# Nanobody mutations against a Lawsonella DUF448 protein

The target is a DUF448 domain-containing protein from Lawsonella.

Target sequence: MAICKVHRPTRMCIVTREKRECAALWRFVSRTNAGGTELVFDPQAVLPGRGAWILSDQHVYELALQRRSFQRALRVQGMLNTDAATQAVSEWCSTLDEEVHSYE

Starting nanobody, numbered sequentially along the chain: EVQLVESGGGLVQPGGSLRLSCAASRFNFSIYNMYWVRQAPGKGLEWVSEISGDGGTTKYPDSVKGRFTISRDNAKNTLYLQMNSLRPEDTAVYYCAASVFSDAEYILRTGSYYRGQGTLVTVSS

Here is the predicted structure of the unmutated complex.
């Protein structure tokens, strides 16, 4: 169970290894099914299971992929499919851009 | 991609002051630690200041401590360096740098940062 609803909860960013308030972080979980294990973007911190947290920035997400930080933090053995999470992060960031900068 | 543009460099006499600015865009400025680093003629990169993402922590090497002040305005995505009591050995190209990692020596050693084009500061009579 994610516990970001406690007064000013903190978690460690798995890329920088520094603790930050959950408001500055993004949560990810893994989900295993018949096709294997996939990374799931959980920006509302509502999904069950072990969470991996990173600073809320797309470049930090890319570093986490490059360093295989999610596999280590989520204790995934074998292949971790990140395609859906990557698309979800990109869509999340594009939606924020449209709300702030509609013409850029 | 990440954009960092420095300005404010120029020629100044010893004992003078300059204020450098760095305009940042295309990344989440407030979660990045920011740095000023410099490169004197014929030398490698040397860090001269570090400021945390929220602005709460600043660090300086002994060579500039008390003379340089780093600051940031997260609402304007801008980093500043106030340089006072300038000396000829402060002559260098000054670069704005950004990293999610803390510790200026770490980021310089590992290359784990983005850097602008630099602005030249010349301290000479």
């Amino acid at each position: 169970m994610a516990i970001c609803k406690v007064h000013r909860p903190t978690r460690m960013c798995i890329v920088t290894r520094e603790k930050r308030e959950c408001a500055a972080l993004w949560r990810f979980v893994s989900r295993t099914n018949a096709g294997g294990t996939e990374l799931v973007f959980d920006p509302q911190a509502v999904l069950p299971g072990r969470g991996a947290w990173i600073l809320s920035d797309q470049h930090v997400y890319e570093l986490a992929l490059q360093r295989r930080s999610f596999q280590r933090a989520l204790r995934v053995q074998g292949m971790l499919n990140t395609d859906a999470a990557t698309q979800a992060v990109s869509e999340w960031c594009s939606t924020l851009d449209e709300e702030v900068h509609s013409y850029e | 991609e990440v954009q960092l543009v420095e300005s404010g460099g120029g020629l100044v006499q010893p004992g003078g002051s300059l204020r450098l600015s760095c305009a940042a865009s295309r990344f989440n400025f407030s979660i990045y630690n920011m740095y000023w680093v410099r490169q004197a003629p014929g030398k490698g990169l040397e860090w001269v200041s570090e400021i945390s993402g929220d602005g709460g922590t600043t660090k300086y090497p002994d060579s500039v401590k008390g003379r340089f002040t780093i600051s940031r305005d997260n609402a304007k995505n801008t980093l500043y360096l106030q340089m006072n009591s300038l000396r000829p050995e402060d002559t260098a190209v000054y670069y704005c740098a950004a990293s999610v990692f803390s510790d200026a020596e770490y980021i310089l050693r590992t290359g784990s940062y983005y850097r602008g084009q630099g602005t030249l500061v010349t301290v000479s009579s």

All structures and binding effects described here are computed rather than measured.

## F101->Y

The first mutation adds a hydroxyl to F101 in the binder's CDR3, whose ring rests against target V15, T16, L63 and R67. Predicted binding deteriorates. The mutant has no reliable pose, but the hydroxyl may be costly to bury in this largely nonpolar patch.

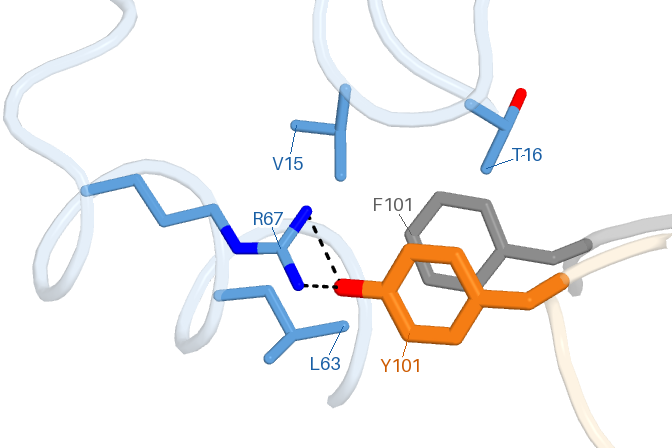
F101->Y beside target V15, T16, L63 and R67, with the old side chain gray, the new one orange and target residues blue. Dashes in these pictures mark polar contacts in a single prediction; the discussion ignores those that don't recur across predictions.

## F101->D

Aspartate replaces the same ring. Against the template, still the starting design, this is predicted to make a poorer binder. No clear pose emerges; any attraction to target R67 probably fails to repay the lost hydrophobic surface.

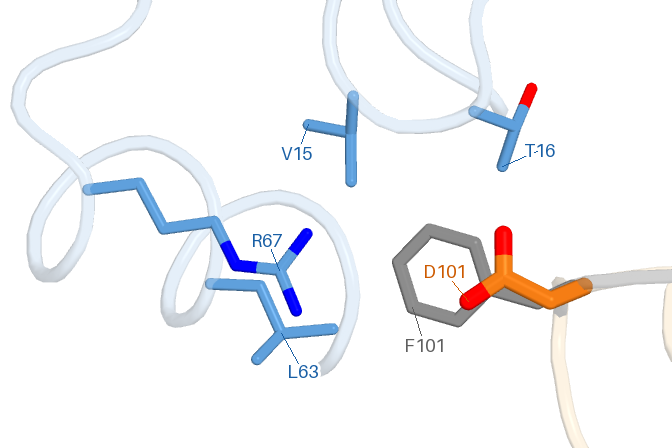
F101->D laid onto the template's pose, with target V15, T16, L63 and R67.

## N28->R and S102->Y

N28 in CDR1 grazes target S56, while S102 in CDR3 hydrogen-bonds to target E18. The computed verdict on enlarging both is detrimental. Without a trustworthy pose or single mutants, we cannot divide the blame.

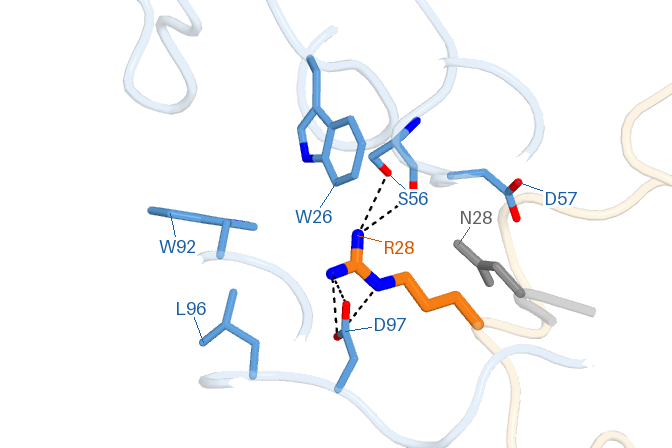
N28->R with target W26, S56, D57, W92, L96 and D97.

## F101->V

Valine puts a smaller hydrophobe where F101 meets target V15, T16, L63 and R67. Its predicted affinity comes out behind the template's. The placement is uncertain, but all three substitutions suggest that this patch prefers a side chain both large and nonpolar.

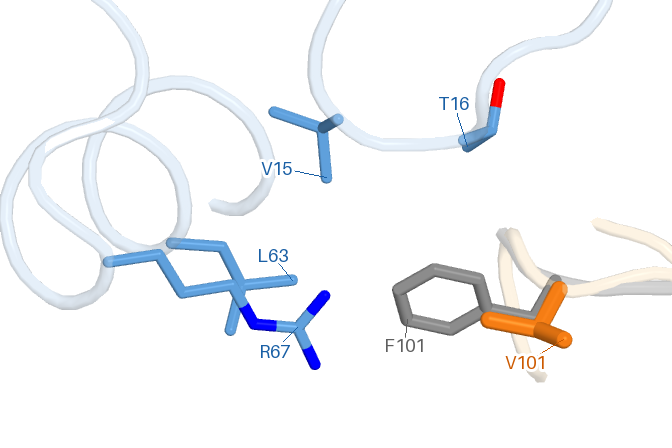
F101->V laid onto the template's pose, with target V15, T16, L63 and R67.

## N33->Y and G53->S

N33 in CDR1 only brushes target R20, and G53 in CDR2 has no lasting contact. Modelled binding is better than the template's, so this mutant becomes the template. The pose shifts, Y33 lies against target E18 and hydrogen-bonds to it, and S53 just reaches R20. Tyrosine's longer reach plausibly helps, though the two mutations arrive together.

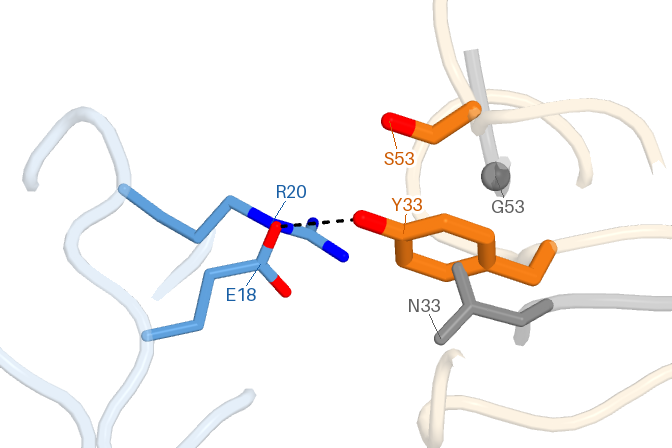
N33->Y and G53->S with target E18 and R20.

## Y32->F

This mutation removes the hydroxyl from Y32, a CDR1 residue that hydrogen-bonds to target D57. Versus the template, predicted binding is weaker. The pose is unresolved, but since the ring is retained, losing the bond to the carboxylate is the likely cost.

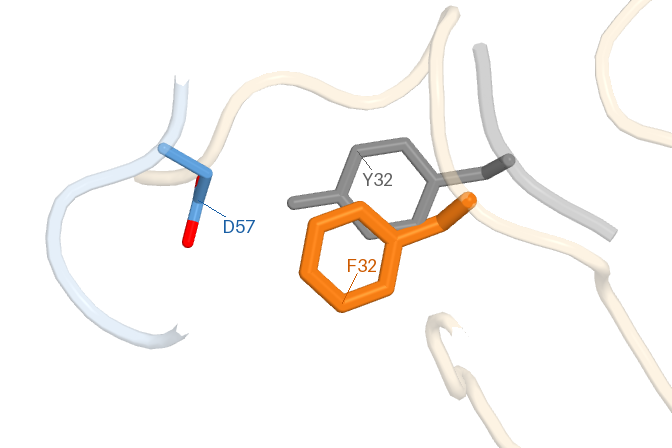
Y32->F with target D57.

## Y106->Q and S112->D

Both positions are in CDR3, where Y106 hydrogen-bonds to target R67 and S112 has no steady partner. Predicted binding improves greatly, and both mutations are carried forward. The binder repositions: D112 hydrogen-bonds to target H59, Q106 holds no contact, and binder I31 leaves target A24. A carboxylate suits histidine's ring NH, which may explain the gain, although removing Y106 could also permit a better fit.

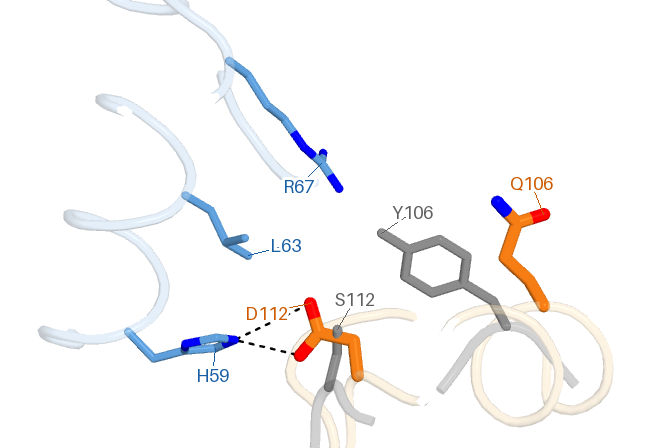
S112->D and Y106->Q with target H59, L63 and R67.

## I107->L

I107 in CDR3, which makes no persistent target contact, becomes its isomer leucine. The swap is predicted to leave a poorer binder than the template. Leucine finds no partner either, so the contacts do not explain the loss.

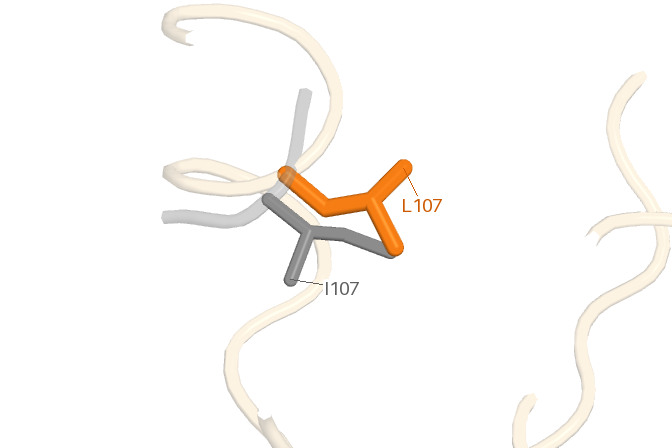
I107->L, with no target residue close enough to draw.

## V100->L

V100 in CDR3 nestles against target T16, L55 and V60, and leucine adds one carbon. The computed verdict is strongly detrimental. The mutant cannot be placed reliably; the likeliest reading is a snug site with little room for a longer side chain.

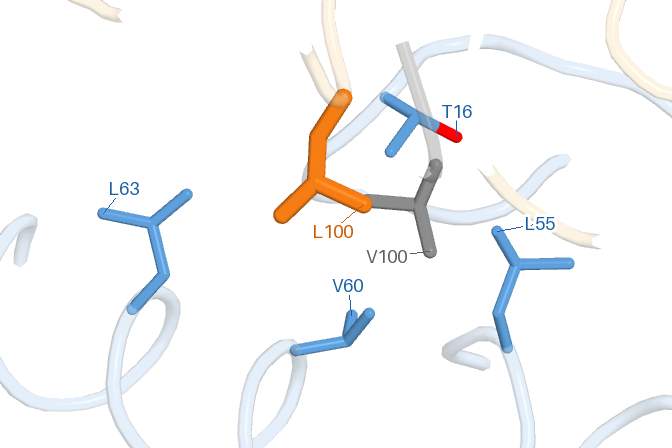
V100->L with target T16, L55, V60 and L63.

## I31->W and Y114->D

I31 in CDR1 hydrogen-bonds through its backbone to target R20, and Y114 in CDR3 skims target H59. The mutant's predicted affinity falls far behind the template's, and no convincing pose is found. Tryptophan may crowd the interface, or losing Y114 may unsettle CDR3.

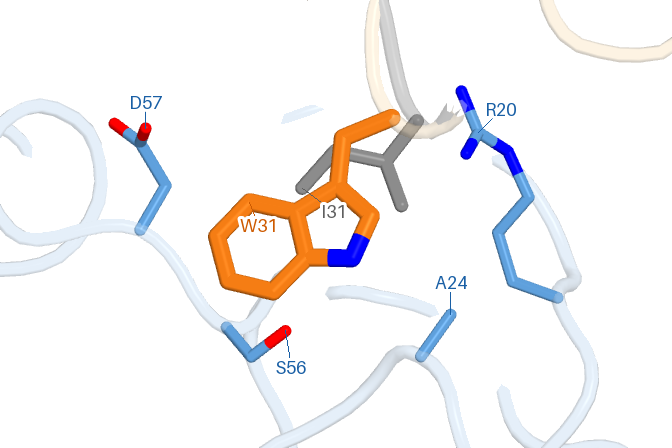
I31->W laid onto the template's pose, with target R20, A24, S56 and D57.

## I107->E and D112->S

This pair moves a negative charge within CDR3, from D112, which bonds to target H59, to position 107, which has no regular partner. Expected binding is far worse than the template's. In the altered pose neither new residue engages the target, although binder S53 gains a hydrogen bond to target R20. The result fits a useful role for D112, but position 107 has already proved sensitive by itself.

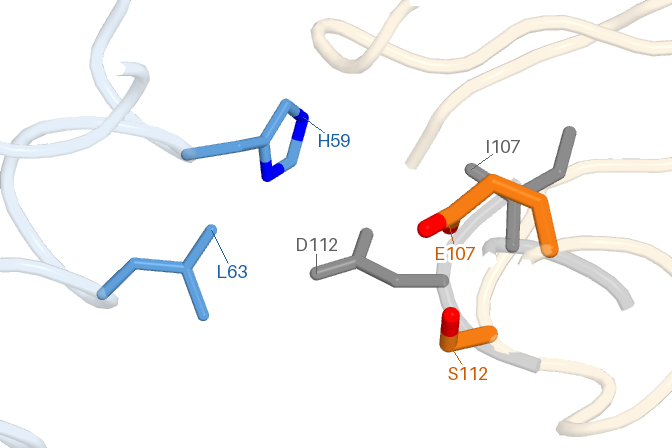
D112->S and I107->E with target H59 and L63.

## Y33->N and F101->Y

In the template, Y33 lies against and bonds to target E18, while F101 covers target V15, T16 and L63. With both replaced, predicted binding is much weaker. The pose moves and N33 hardly reaches E18. Y101 keeps T16 and hydrogen-bonds to target R67, while binder S53 bonds to target R20 and the binder's S102 backbone to E18. These extra hydrogen bonds apparently cannot replace the lost aromatic packing.

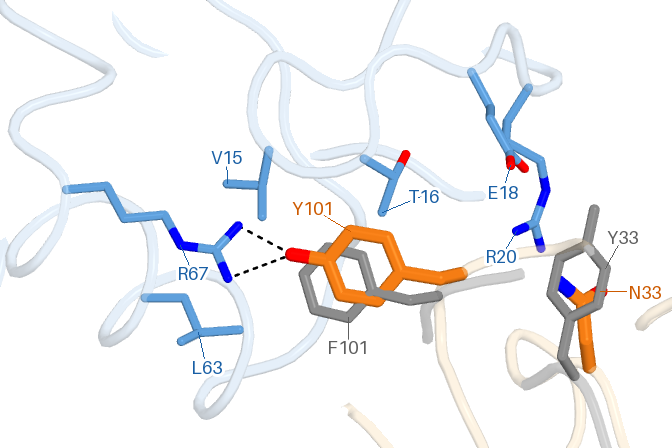
F101->Y and Y33->N with target V15, T16, E18, R20, L63 and R67.

## V100->L and F101->Y

These CDR3 neighbours together cover target V15, T16, L55, V60 and L63. Computed binding deteriorates sharply, leaving no dependable pose. Each mutation was unfavourable alone, and there is no sign that one compensates for the other.

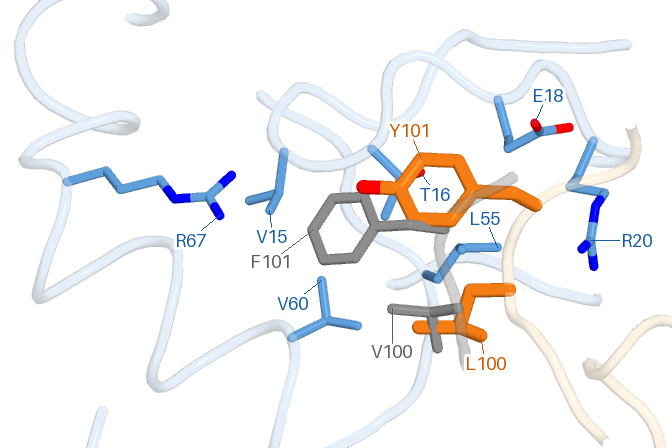
V100->L and F101->Y with target V15, T16, E18, R20, L55, V60 and R67.

## I31->Y and Y114->S

Tyrosine replaces I31, whose backbone bonds to target R20, and serine replaces Y114 at the edge of target H59. The pair is predicted to make a poorer binder. Y31 keeps the backbone bond, spreads over target A24, L55, S56 and D57, and hydrogen-bonds to S56. Binder S53 and F101 pick up target R20 and R67 respectively, while S114 loses touch. The added contacts do not explain the decline; perhaps Y114 supports its own loop.

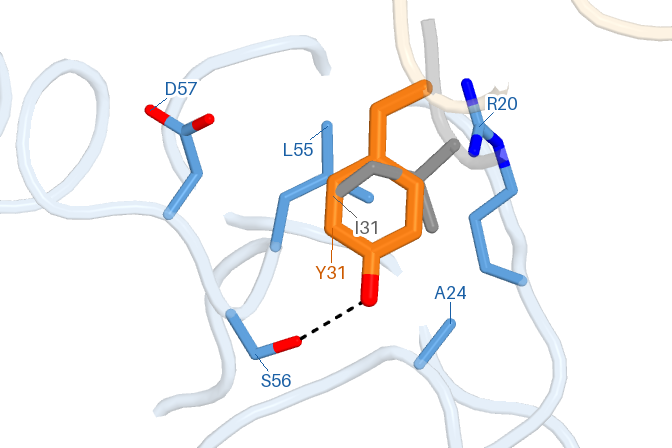
I31->Y with target R20, A24, L55, S56 and D57.

## Y32->R and Y33->R

The two CDR1 tyrosines lie against and hydrogen-bond to target D57 and E18 respectively. With arginines there, modelled affinity comes out far behind, and the pose is undefined. Despite the complementary charges, flexible arginines probably cannot reproduce the rings' fit, and target R20 may repel them.

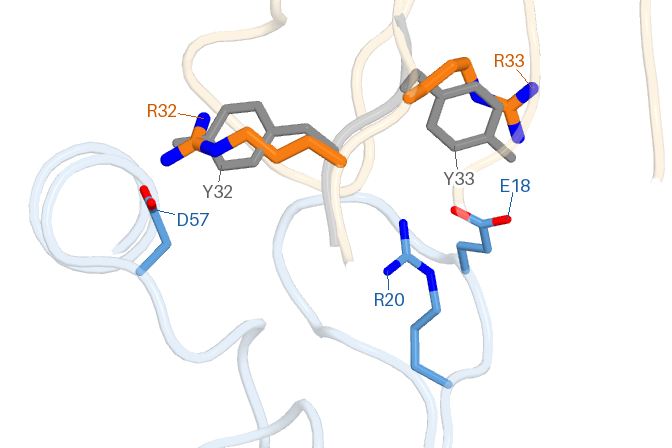
Y32->R and Y33->R laid onto the template's pose, with target E18, R20 and D57.

## V100->I and Y114->D

Isoleucine enlarges V100 against target T16, L55 and V60, while aspartate replaces Y114 beside target H59. Predicted binding is far worse than the template's, with no settled pose. This again suggests tight space at position 100, but Y114->D also appeared in an earlier large loss and could be responsible.

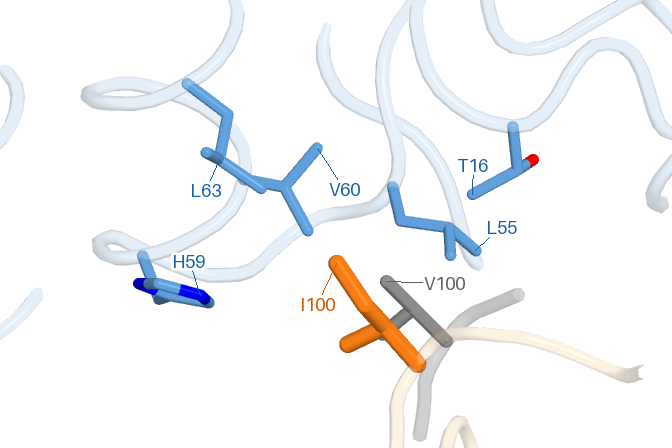
V100->I with target T16, L55, H59, V60 and L63.

## I31->H and F101->T

Polar residues replace I31, backbone-bonded to target R20, and F101, seated on target V15, T16 and L63. Versus the template, expected binding is much weaker. No pose is secure enough to interpret, though losing the phenyl ring probably contributes, given the single mutants at 101.

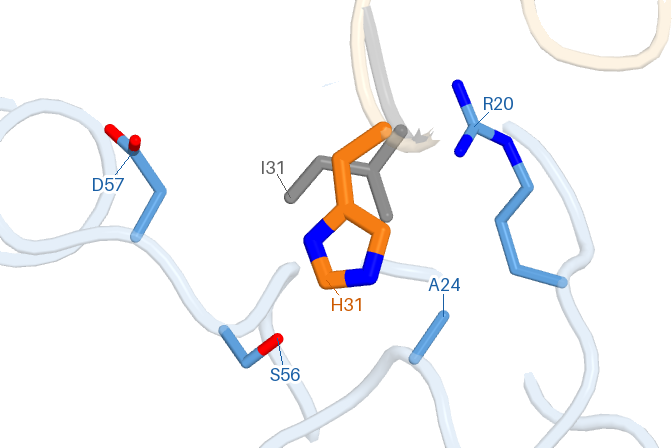
I31->H laid onto the template's pose, with target R20, A24, S56 and D57.

## I31->V

Valine trims one carbon from I31, whose main chain bonds to target R20. Predicted binding improves, and the mutant becomes the template. V31 keeps that bond and now touches target L55. As the pose adjusts, binder N28 hydrogen-bonds to both backbone and side chain of target S56, framework V2 meets target H59, and F101 gives up target V15. The smaller side chain seems to let CDR1 sit closer.

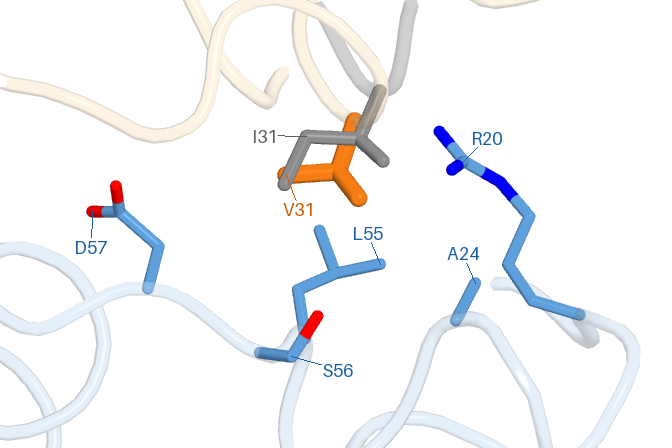
I31->V with target R20, A24, L55, S56 and D57.

## R26->Q and N28->R

In CDR1, the R26 backbone bonds to target H59, while N28 bonds to target S56 and holds D57 through packing and its own backbone. Changing both is predicted to leave a far poorer binder. Q26 instead lies against target E104 and bonds to its backbone. R28 leans on S56 and keeps the bond to its backbone, but loses the side-chain bond and D57. Dismantling this compact polar network is the likely cost.

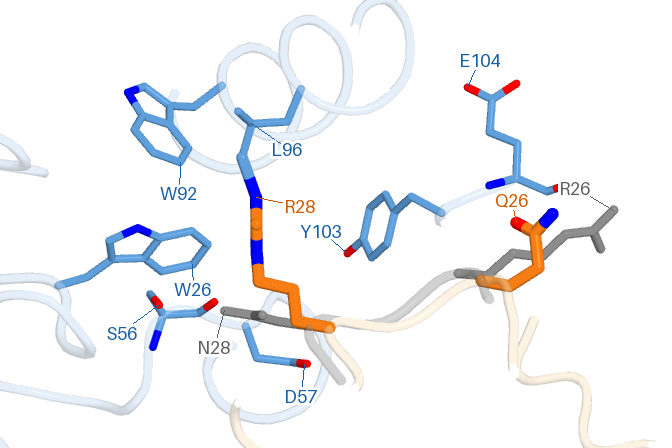
N28->R and R26->Q with target W26, S56, D57, W92, L96, Y103 and E104.

## The final design and what the target wants

The best design carries I31->V, N33->Y, G53->S, Y106->Q and S112->D. It is predicted to bind far better than the start, with a confidently modelled interface.

Final sequence: EVQLVESGGGLVQPGGSLRLSCAASRFNFSVYYMYWVRQAPGKGLEWVSEISSDGGTTKYPDSVKGRFTISRDNAKNTLYLQMNSLRPEDTAVYYCAASVFSDAEQILRTGDYYRGQGTLVTVSS

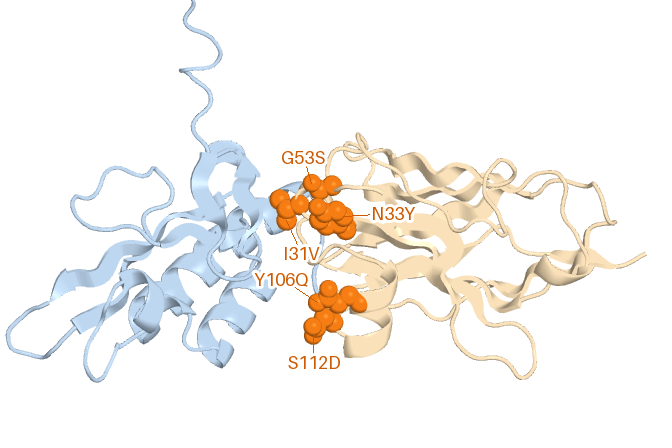
The final complex, with the target pale blue, the binder pale orange and side chains that differ from the start as orange spheres.

The predictions favor a closely fitted hydrophobic pair in CDR3: compact V100 against target T16, L55 and V60, and an unsubstituted F101 ring against target T16 and L63. In CDR1 they favor tyrosines at 32 and 33, offering both ring and hydroxyl to target D57 and E18, a small hydrophobe at 31 beside target L55, and a short amide at 28 for target S56 and D57.

Around this core, binder S53 and the V31 backbone hold target R20, while V2 and the R26 backbone meet target H59. Q106 and D112 are favored as a pair, although neither keeps a steady target contact in the final model.

The predictions argue against enlarging V100, replacing F101 or removing the Y32 hydroxyl. They also disfavor new arginines in CDR1 and substitutions at Y114, though these were tried only in double mutants. Even I107, without a steady contact, is best left alone, and extra hydrogen bonds appear a poor trade for the packing at the centre.